Researcher: The target is a DUF2808 domain-containing protein from Leptolyngbya, possibly just one domain of it, and the binder is an 85-residue minibinder.

Target sequence: MKRFLSAVTATIVVFSFATAAQAAGSAKVPHLEGGSANLNNTKFSPGSYSLNVHVMGREISALTIEPQQSVYLSQNIQVFDQSNQRIEATVSMNGQTATIAFAQPVKPNTILRVELKDVRNPYSLSTALFSVNSQIVGLNSEIPLGTLQIATHYGRL

Starting design: SERERLRRALRILGKYYPGFAEYFFGGEESEKVRKELMKDPEFRRLLKRLKRLLKKGNIQFNPRDLEDQEIKDAYNFAKAFLELQ

Computed backbone of the complex, before any changes:
């Protein structure tokens, strides 16, 4: 194998609303900042994915991650800040949707690295899609952050 | 049908994303942006329709409607905006 196992691949944030914010590059709102896949080389082993959320504006109390297509999450999800400190959170599953409820509100200007472990997807999948919403402290409603496209081992050719 | 009208309304509301984003997360400019959004007669009309449907509790998305991420996102943004008004 001549390539390194982990690499930031071509990553596109696809968002029904958010394409303009990504293009602006100076958003004052929470946004997705790309991600990567670290897949096993066998079609029977689970893989892992990483995605980044830049918290802006208000504090957030939770993230909700919903995979699309034939991607299946597990509760094995860990969150770290930009200093590689673990952020304490409770992970719950509702169907295919994971909710990450933070033990303390996450302050603005935090970059969260969300590690999704034990993720199952078809061997031939070239792009994994994850829709991400945030829960703002003080609101009952979620705020969509967008849909992250992460190239898999097929899409990294 | 009323469901199809709702889907179409939510797609139109989705085009207001730059305003929603600036309102929710823009800091100093958020009240100015709220006022500009509320000056738009189409925006107001669509919000009134959504508010009425939410109050009646009769917004019924079938599974295919909820699978449309653009519609789901528009719904979540518009609902959060209404909650803060």
């Amino acid at each position: 194998m001549k390539r390194f196992l982990s690499a930031v691949t071509a990553t596109i944030v696809v968002f029904s609303f958010a394409t303009a914010a990504q293009a602006a590059g100076s958003a004052k709102v929470p946004h997705l900042e790309g991600g990567s896949a670290n897949l096993n080389n066998t079609k029977f082993s689970p893989g892992s994915y990483s995605l980044n959320v830049h918290v802006m504006g208000r504090e957030i109390s939770a993230l909700t991650i919903e995979p699309q297509q034939s991607v299946y999450l597990s509760q094995n999800i860990q969150v770290f800040d930009q200093s590689n400190q673990r952020i304490e959170a409770t992970v719950s599953m509702n169907g295919q949707t994971a909710t990450i409820a933070f033990a303390q509100p996450v302050k603005p200007n935090t970059i969260l690295r969300v590690e999704l472990k034990d993720v199952r997807n078809p061997y031939s999948l070239s792009t994994a899609l994850f829709s991400v919403n945030s829960q703002i402290v003080g609101l009952n409603s979620e705020i969509p952050l967008g849909t992250l496209q992460i190239a898999t081992h097929y899409g990294r050719l | 049908s009323e469901r199809e009208r709702l889907r179409r309304a939510l797609r139109i509301l989705g085009k207001y994303y730059p305003g929603f984003a600036e309102y929710f997360f823009g800091g100093e400019e958020s009240e100015k942006v709220r006022k500009e959004l509320m000056k738009d007669p189409e925006f107001r009309r669509l919000l009134k329709r959504l508010k009425r449907l939410l109050k009646k509790g009769n917004i019924q998305f079938n599974p295919r409607d909820l699978e449309d991420q653009e519609i789901k996102d528009a719904y979540n943004f518009a609902k959060a905006f209404l909650e803060l008004q």

How does the binder sit?

Modeller: The structures and binding effects here are all computed predictions, not experimental findings. Two binder helices meet the target. From helix 1, Y17 rests on target F17, A18 and A21, while binder A21, F24 and F25 cover a hydrophobic patch of V29, P30, I136 and I143. Helix 5 runs along the target's L139 to P144 stretch and makes polar contacts with E66 and S131.

Researcher: Each round modifies the template, the best design so far. Round 1 pairs A80M with L84M in helix 5. A80 grazes target S141, E142 and I143, and L84 lies against L139. Does the pair bring stronger predicted binding?

Modeller: No, predicted binding weakens sharply, and no reliable pose emerges. Methionine may be too long for the space at 80, but the two substitutions cannot be judged separately. The starting design remains the template.

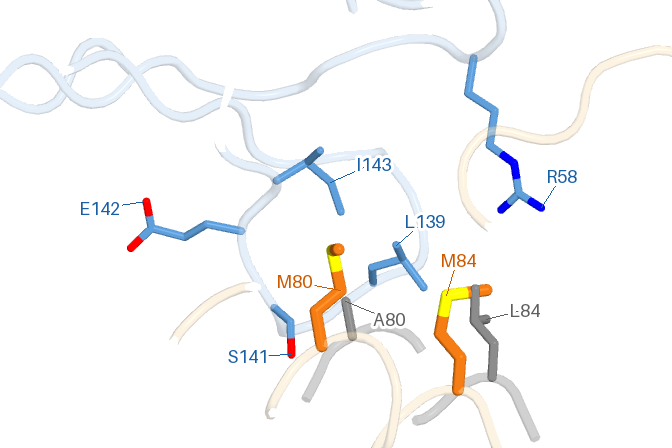
A80M and L84M laid onto the earlier pose near target L139 and S141 to I143, with old side chains gray, new ones orange and target residues blue. Only one of the repeated predictions is pictured each time, with dashes for its possible hydrogen bonds; some don't hold up in repeat predictions, and the text doesn't count them.

Researcher: Round 2 is Y17Q in helix 1, replacing the tyrosine that rests on target F17, A18 and A21. Is modelled binding enhanced?

Modeller: Yes, enhanced, and Y17Q enters the template. Q17 has no lasting contact with the target, and the binder repositions. The tyrosine's packing may have favored a less suitable placement, although the contacts alone do not explain the gain.

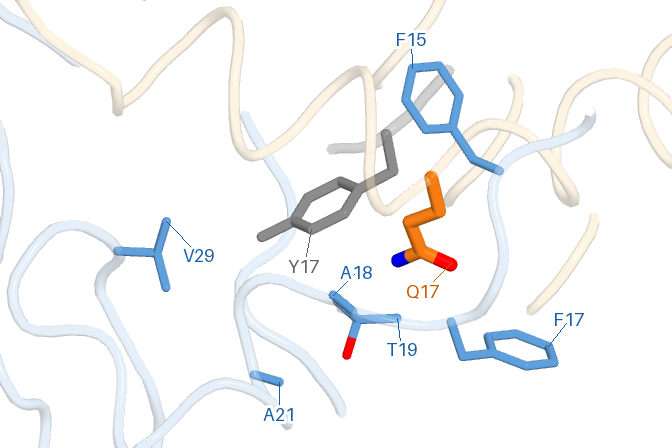
Y17Q with target F15, F17, A18 and A21.

Researcher: For round 3, suppose we swap in N76K, where helix 5 leans on target P144. Would that be an upgrade?

Modeller: Yes, a predicted upgrade, and the template now carries N76K too. In an adjusted pose, K76 still lies against P144, but also packs along E142, forms a salt bridge with it and hydrogen-bonds to N133. Lysine's length and positive charge probably suit this acidic spot.

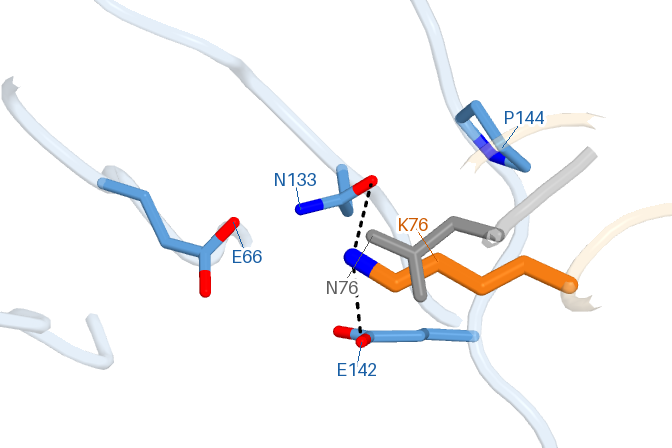
N76K with target E66, N133, E142 and P144.

Researcher: Round 4 is A80L. The alanine only brushes target L139, S141, E142 and I143. Which way does affinity shift?

Modeller: Steeply downward, in the prediction. L80 presses on S141 and I143, and the pose moves. Binder K76 loses its packing on E142, while E83 loses its packing on L139 and its hydrogen bond to the N140 backbone. The larger side chain seems to wedge the helix away, which would also fit round 1. A80 stays.

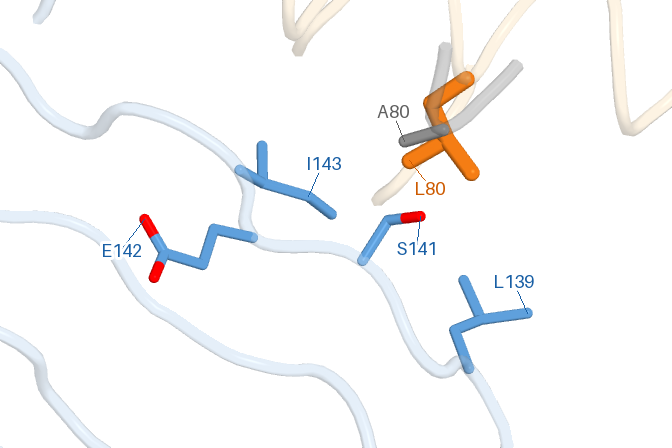
A80L with target L139, S141, E142 and I143.

Researcher: Round 5 tries Q69H in helix 5. In the template, this glutamine hydrogen-bonds to target Q68 and S131. Does histidine give stronger binding?

Modeller: No, modelled binding weakens, so Q69 is kept. H69 retains the bond to S131 but loses Q68 as the binder shifts. A rigid ring is probably less able than a flexible amide to reach both partners.

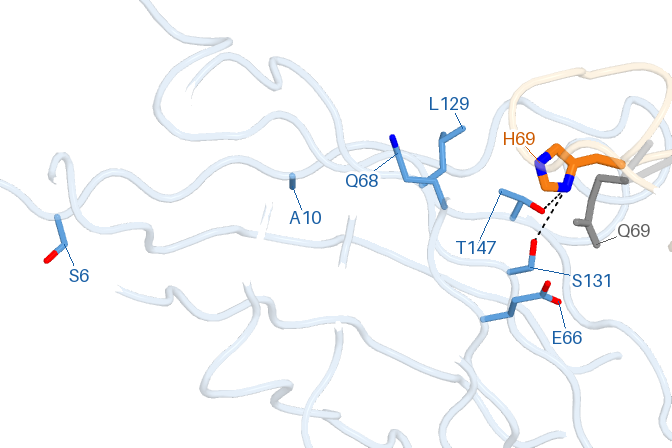
Q69H with target residues including Q68, S131 and T147.

Researcher: Round 6 is K72Y, at the helix 5 lysine that forms a salt bridge with target E66. Is binding enhanced by this variant?

Modeller: No, it is predicted to be diminished. The pose changes and Y72 scarcely reaches E66. Tyrosine has no positive charge to offer the carboxylate, which likely explains the loss. The template keeps K72.

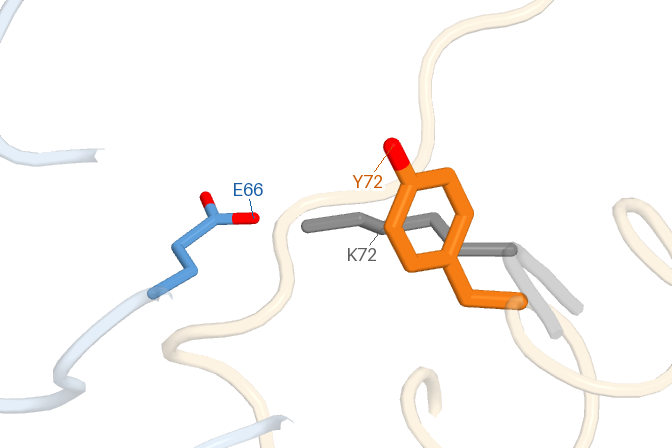
K72Y beside target E66.

Researcher: In round 7, suppose Q17V replaces the binder glutamine that has no settled target contact. Would that be an upgrade?

Modeller: No, a predicted downgrade, and Q17 stays. V17 packs against target F17, and in the altered pose binder F24 gains contact with I136. Both tyrosine and valine engage target F17 and fare worse than glutamine, suggesting that hydrophobic packing here is unhelpful.

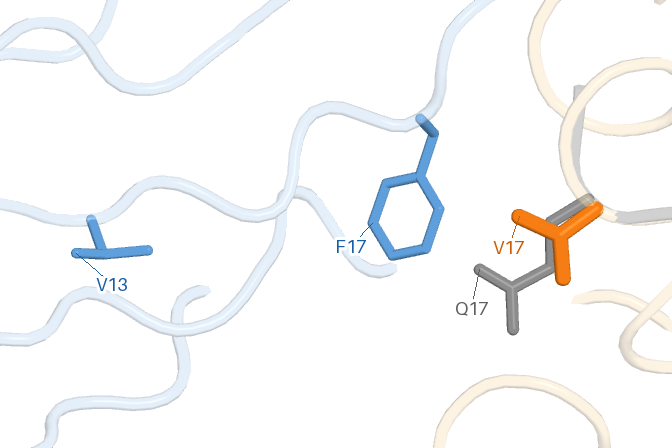
Q17V with target V13 and F17.

Researcher: Round 8 is Q69M, again at the glutamine bonded to target Q68 and S131. Which direction do you predict for affinity?

Modeller: Far downward; the prediction no longer settles on a trustworthy pose. Methionine resembles glutamine in length but lacks its hydrogen-bonding amide, so shape alone appears insufficient. Q69 remains.

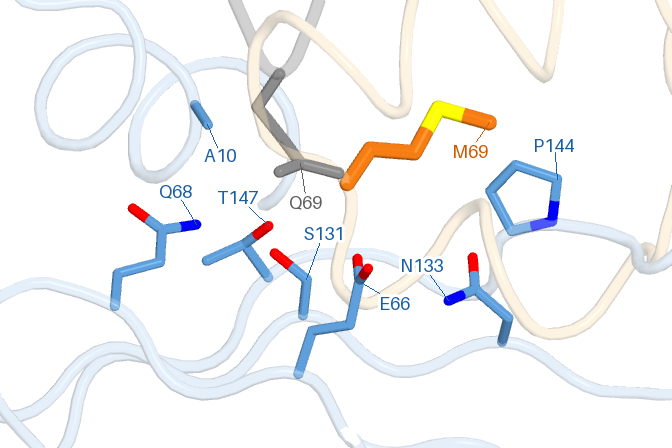
Q69M laid onto the earlier pose, near target E66, Q68 and S131.

Researcher: Round 9 combines P18Q and A21Q in helix 1. Binder P18 has no consistent target contact, and binder A21 now only grazes V29. Does the pair bind more strongly than the template?

Modeller: Yes, stronger binding is predicted, and both substitutions join the template. The binder resettles with Q21 packed against V29 and Q18 just brushing it. The longer side chain at 21 may fill a gap, and removing proline may steady the helix, but neither can be credited alone.

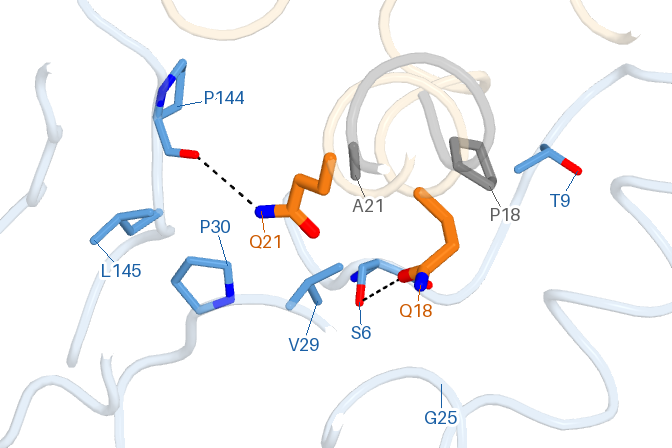
P18Q and A21Q with target residues including V29, P30 and L145.

Researcher: Round 10 is D73G, where the helix 5 aspartate sits against target P144. Is binding enhanced?

Modeller: No, diminished in the model, so D73 stays. G73 makes only glancing contact with target F15 and P144, the pose moves, and binder Q69 loses its hydrogen bond to Q68. Glycine removes the side chain's packing and tends to loosen helices; either could contribute.

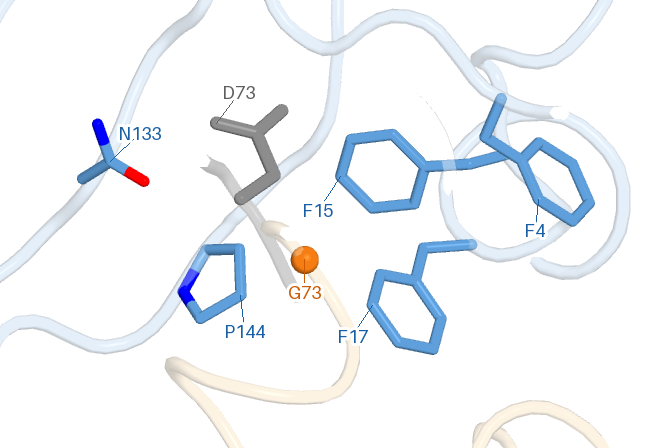
D73G with target residues including F15 and P144.

Researcher: Suppose round 11 swaps in F77Y, at the helix 5 ring lying on target I143 and P144. An upgrade?

Modeller: No, more of a wash in the prediction. Y77 keeps that packing in a shifted pose and adds a hydrogen bond to the P144 backbone. The cost of taking its hydroxyl out of water may offset the new bond. F77 is retained.

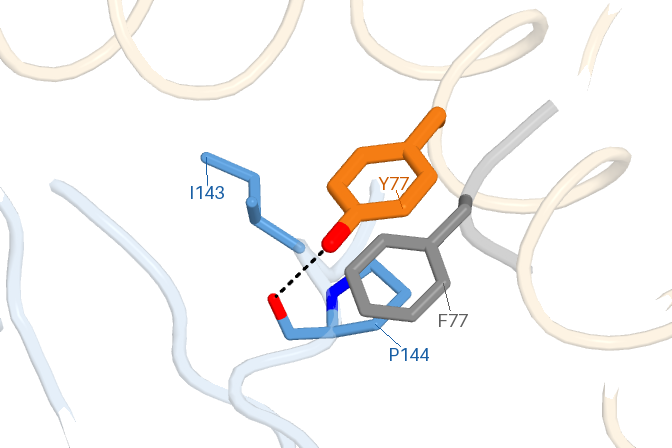
F77Y with target I143 and P144.

Researcher: Round 12 is E36V in helix 2, where the glutamate has no regular target partner. Which way does affinity go?

Modeller: Neither way; predicted affinity is about the same. The pose shifts, V36 meets target V13, and binder Y16 picks up target F17. These contacts near the target's N-terminus seem to add little, and the template is unchanged.

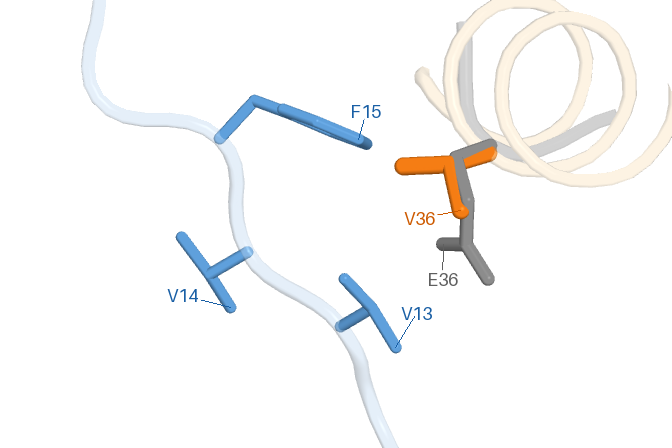
E36V with target V13, V14 and F15.

Researcher: Round 13 tries Q69F in place of the amide that bonds to target Q68 and S131. Does it bring stronger binding?

Modeller: No, computed binding weakens. With the binder repositioned, F69 lies against Q68 and T147, but its ring cannot replace the hydrogen bonds. As with histidine and methionine, losing some or all of that bonding is the likely cost. Q69 stays.

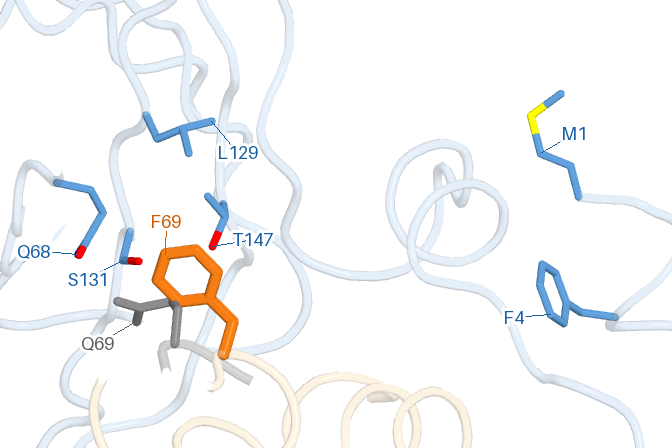
Q69F with target residues including Q68, S131 and T147.

Researcher: Round 14 is N62D, at a binder loop position with no sustained target contact. Is binding enhanced?

Modeller: No, predicted binding is essentially unaltered. Although the pose moves, D62 also stays clear of the target, so its new charge presumably has nothing to act on. The substitution is not adopted.

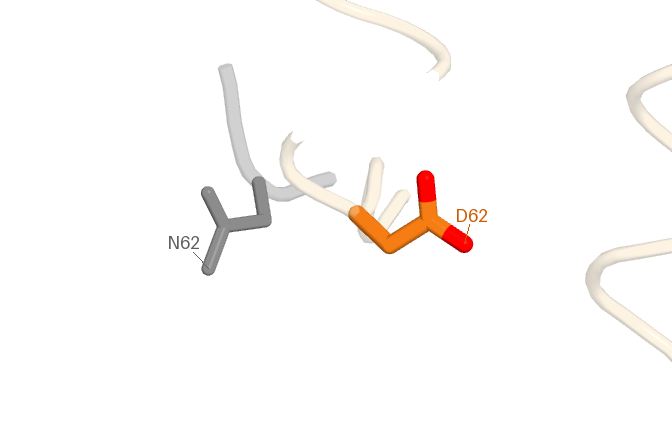
N62D with the old binder laid onto the new pose and no target residue near enough to draw.

Researcher: For round 15, suppose we make D68N and K79W together. Binder D68 sits in a loop with no stable target contact, and K79 in helix 5 skims target S141. Would that be an upgrade?

Modeller: No, the prediction is a wash, and neither is carried forward. The pose shifts, but N68 finds no partner and W79 still only skims S141. The large ring apparently has little surface to pack against.

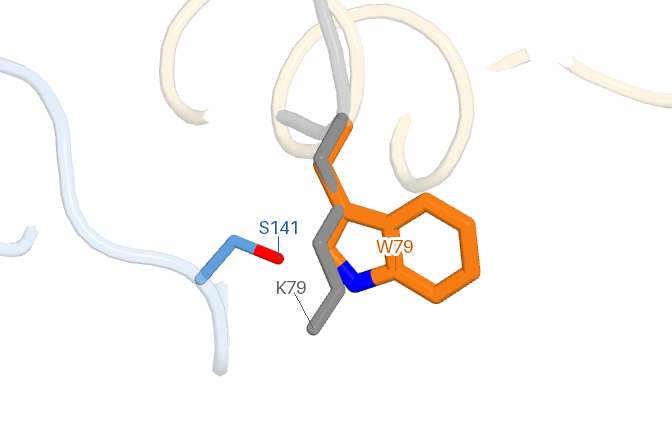
K79W beside target S141.

Researcher: Round 16 is G19K in helix 1, where the glycine has no persistent target contact. In which direction does affinity move?

Modeller: Neither; affinity is expected to stay about level, so G19 remains. K19 finds no lasting partner either. In the shifted pose, binder K76 loses its hydrogen bond to N133, hinting that this bond is not essential.

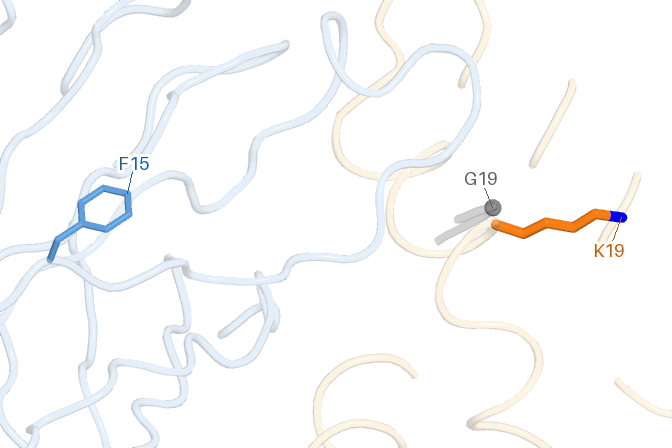
G19K near target F15.

Researcher: Round 17 is K15L, at a helix 1 lysine that does not reliably touch the target. Does leucine give stronger binding?

Modeller: No, modelled binding roughly matches the template, which keeps K15. The binder shifts and L15 rests on target A10. As in round 12, hydrophobic contact near the target's N-terminus brings no evident benefit.

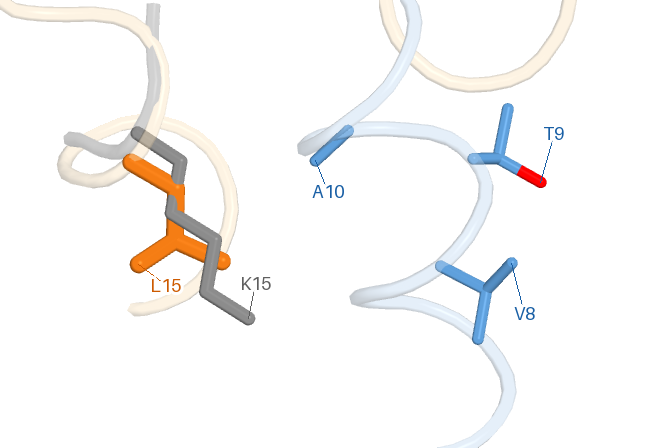
K15L with target V8, T9 and A10.

Researcher: Round 18 is E83F in helix 5. The glutamate packs against target L139 and N140 and hydrogen-bonds to the backbone and side chains of N140 and S141. Is binding enhanced?

Modeller: No, the prediction has it diminished, and E83 stays. The pose changes and F83 keeps no firm contact with the target. This loop offers hydrogen-bond donors that suit a carboxylate, and a phenyl ring probably leaves them unsatisfied.

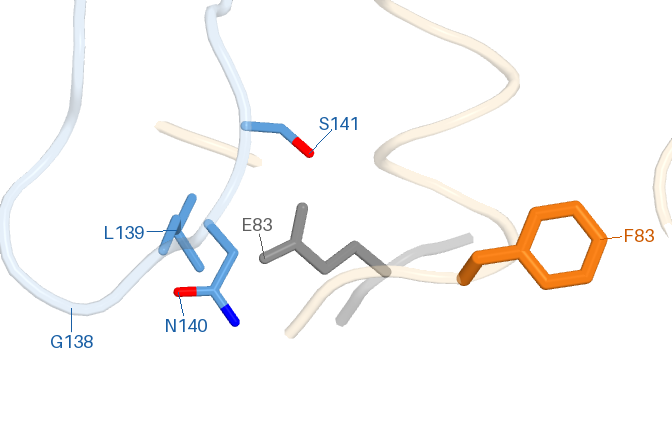
E83F with target G138, L139, N140 and S141.

Researcher: Which design is best overall?

Modeller: The template from round 9, carrying Y17Q, P18Q, A21Q and N76K. Its predicted binding is far better than the starting design's, and its interface is modelled with confidence.

Final design: SERERLRRALRILGKYQQGFQEYFFGGEESEKVRKELMKDPEFRRLLKRLKRLLKKGNIQFNPRDLEDQEIKDAYKFAKAFLELQ

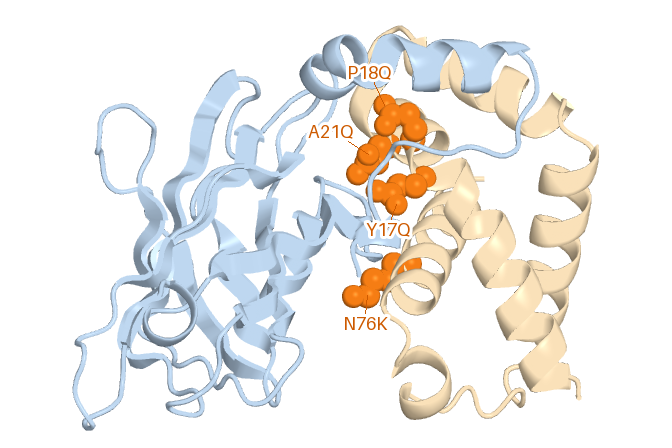
The final complex, with the target pale blue, the binder pale orange and side chains that differ from the start as orange spheres.

Researcher: What does this target want from a binder?

Modeller: The predictions favor aromatic packing supported by well-placed polar groups. Binder F24, F25 and F77 all meet target I143, with F25 also covering P30, R58, I136 and L145, and F77 covering P144. Tyrosine is tolerated at 77, while 24 and 25 are untested. Binder Q21 rests on V29, though its benefit appears only together with P18Q, and L84 lies on L139.

Along helix 5, the predictions favor glutamine at 69 for target Q68 and S131, lysines at 72 and 76 for the acidic E66 and E142, aspartate over glycine at 73 against P144, and glutamate at 83 for the N140 and S141 loop.

They also favor a small residue at 80 and glutamine at 17. Extra hydrophobic contacts near the target's N-terminus offer no predicted gain. The changes they disfavor are bulk at 80, tyrosine or valine at 17, and trading the polar contacts of 69, 72 or 83 for rings or hydrophobic side chains.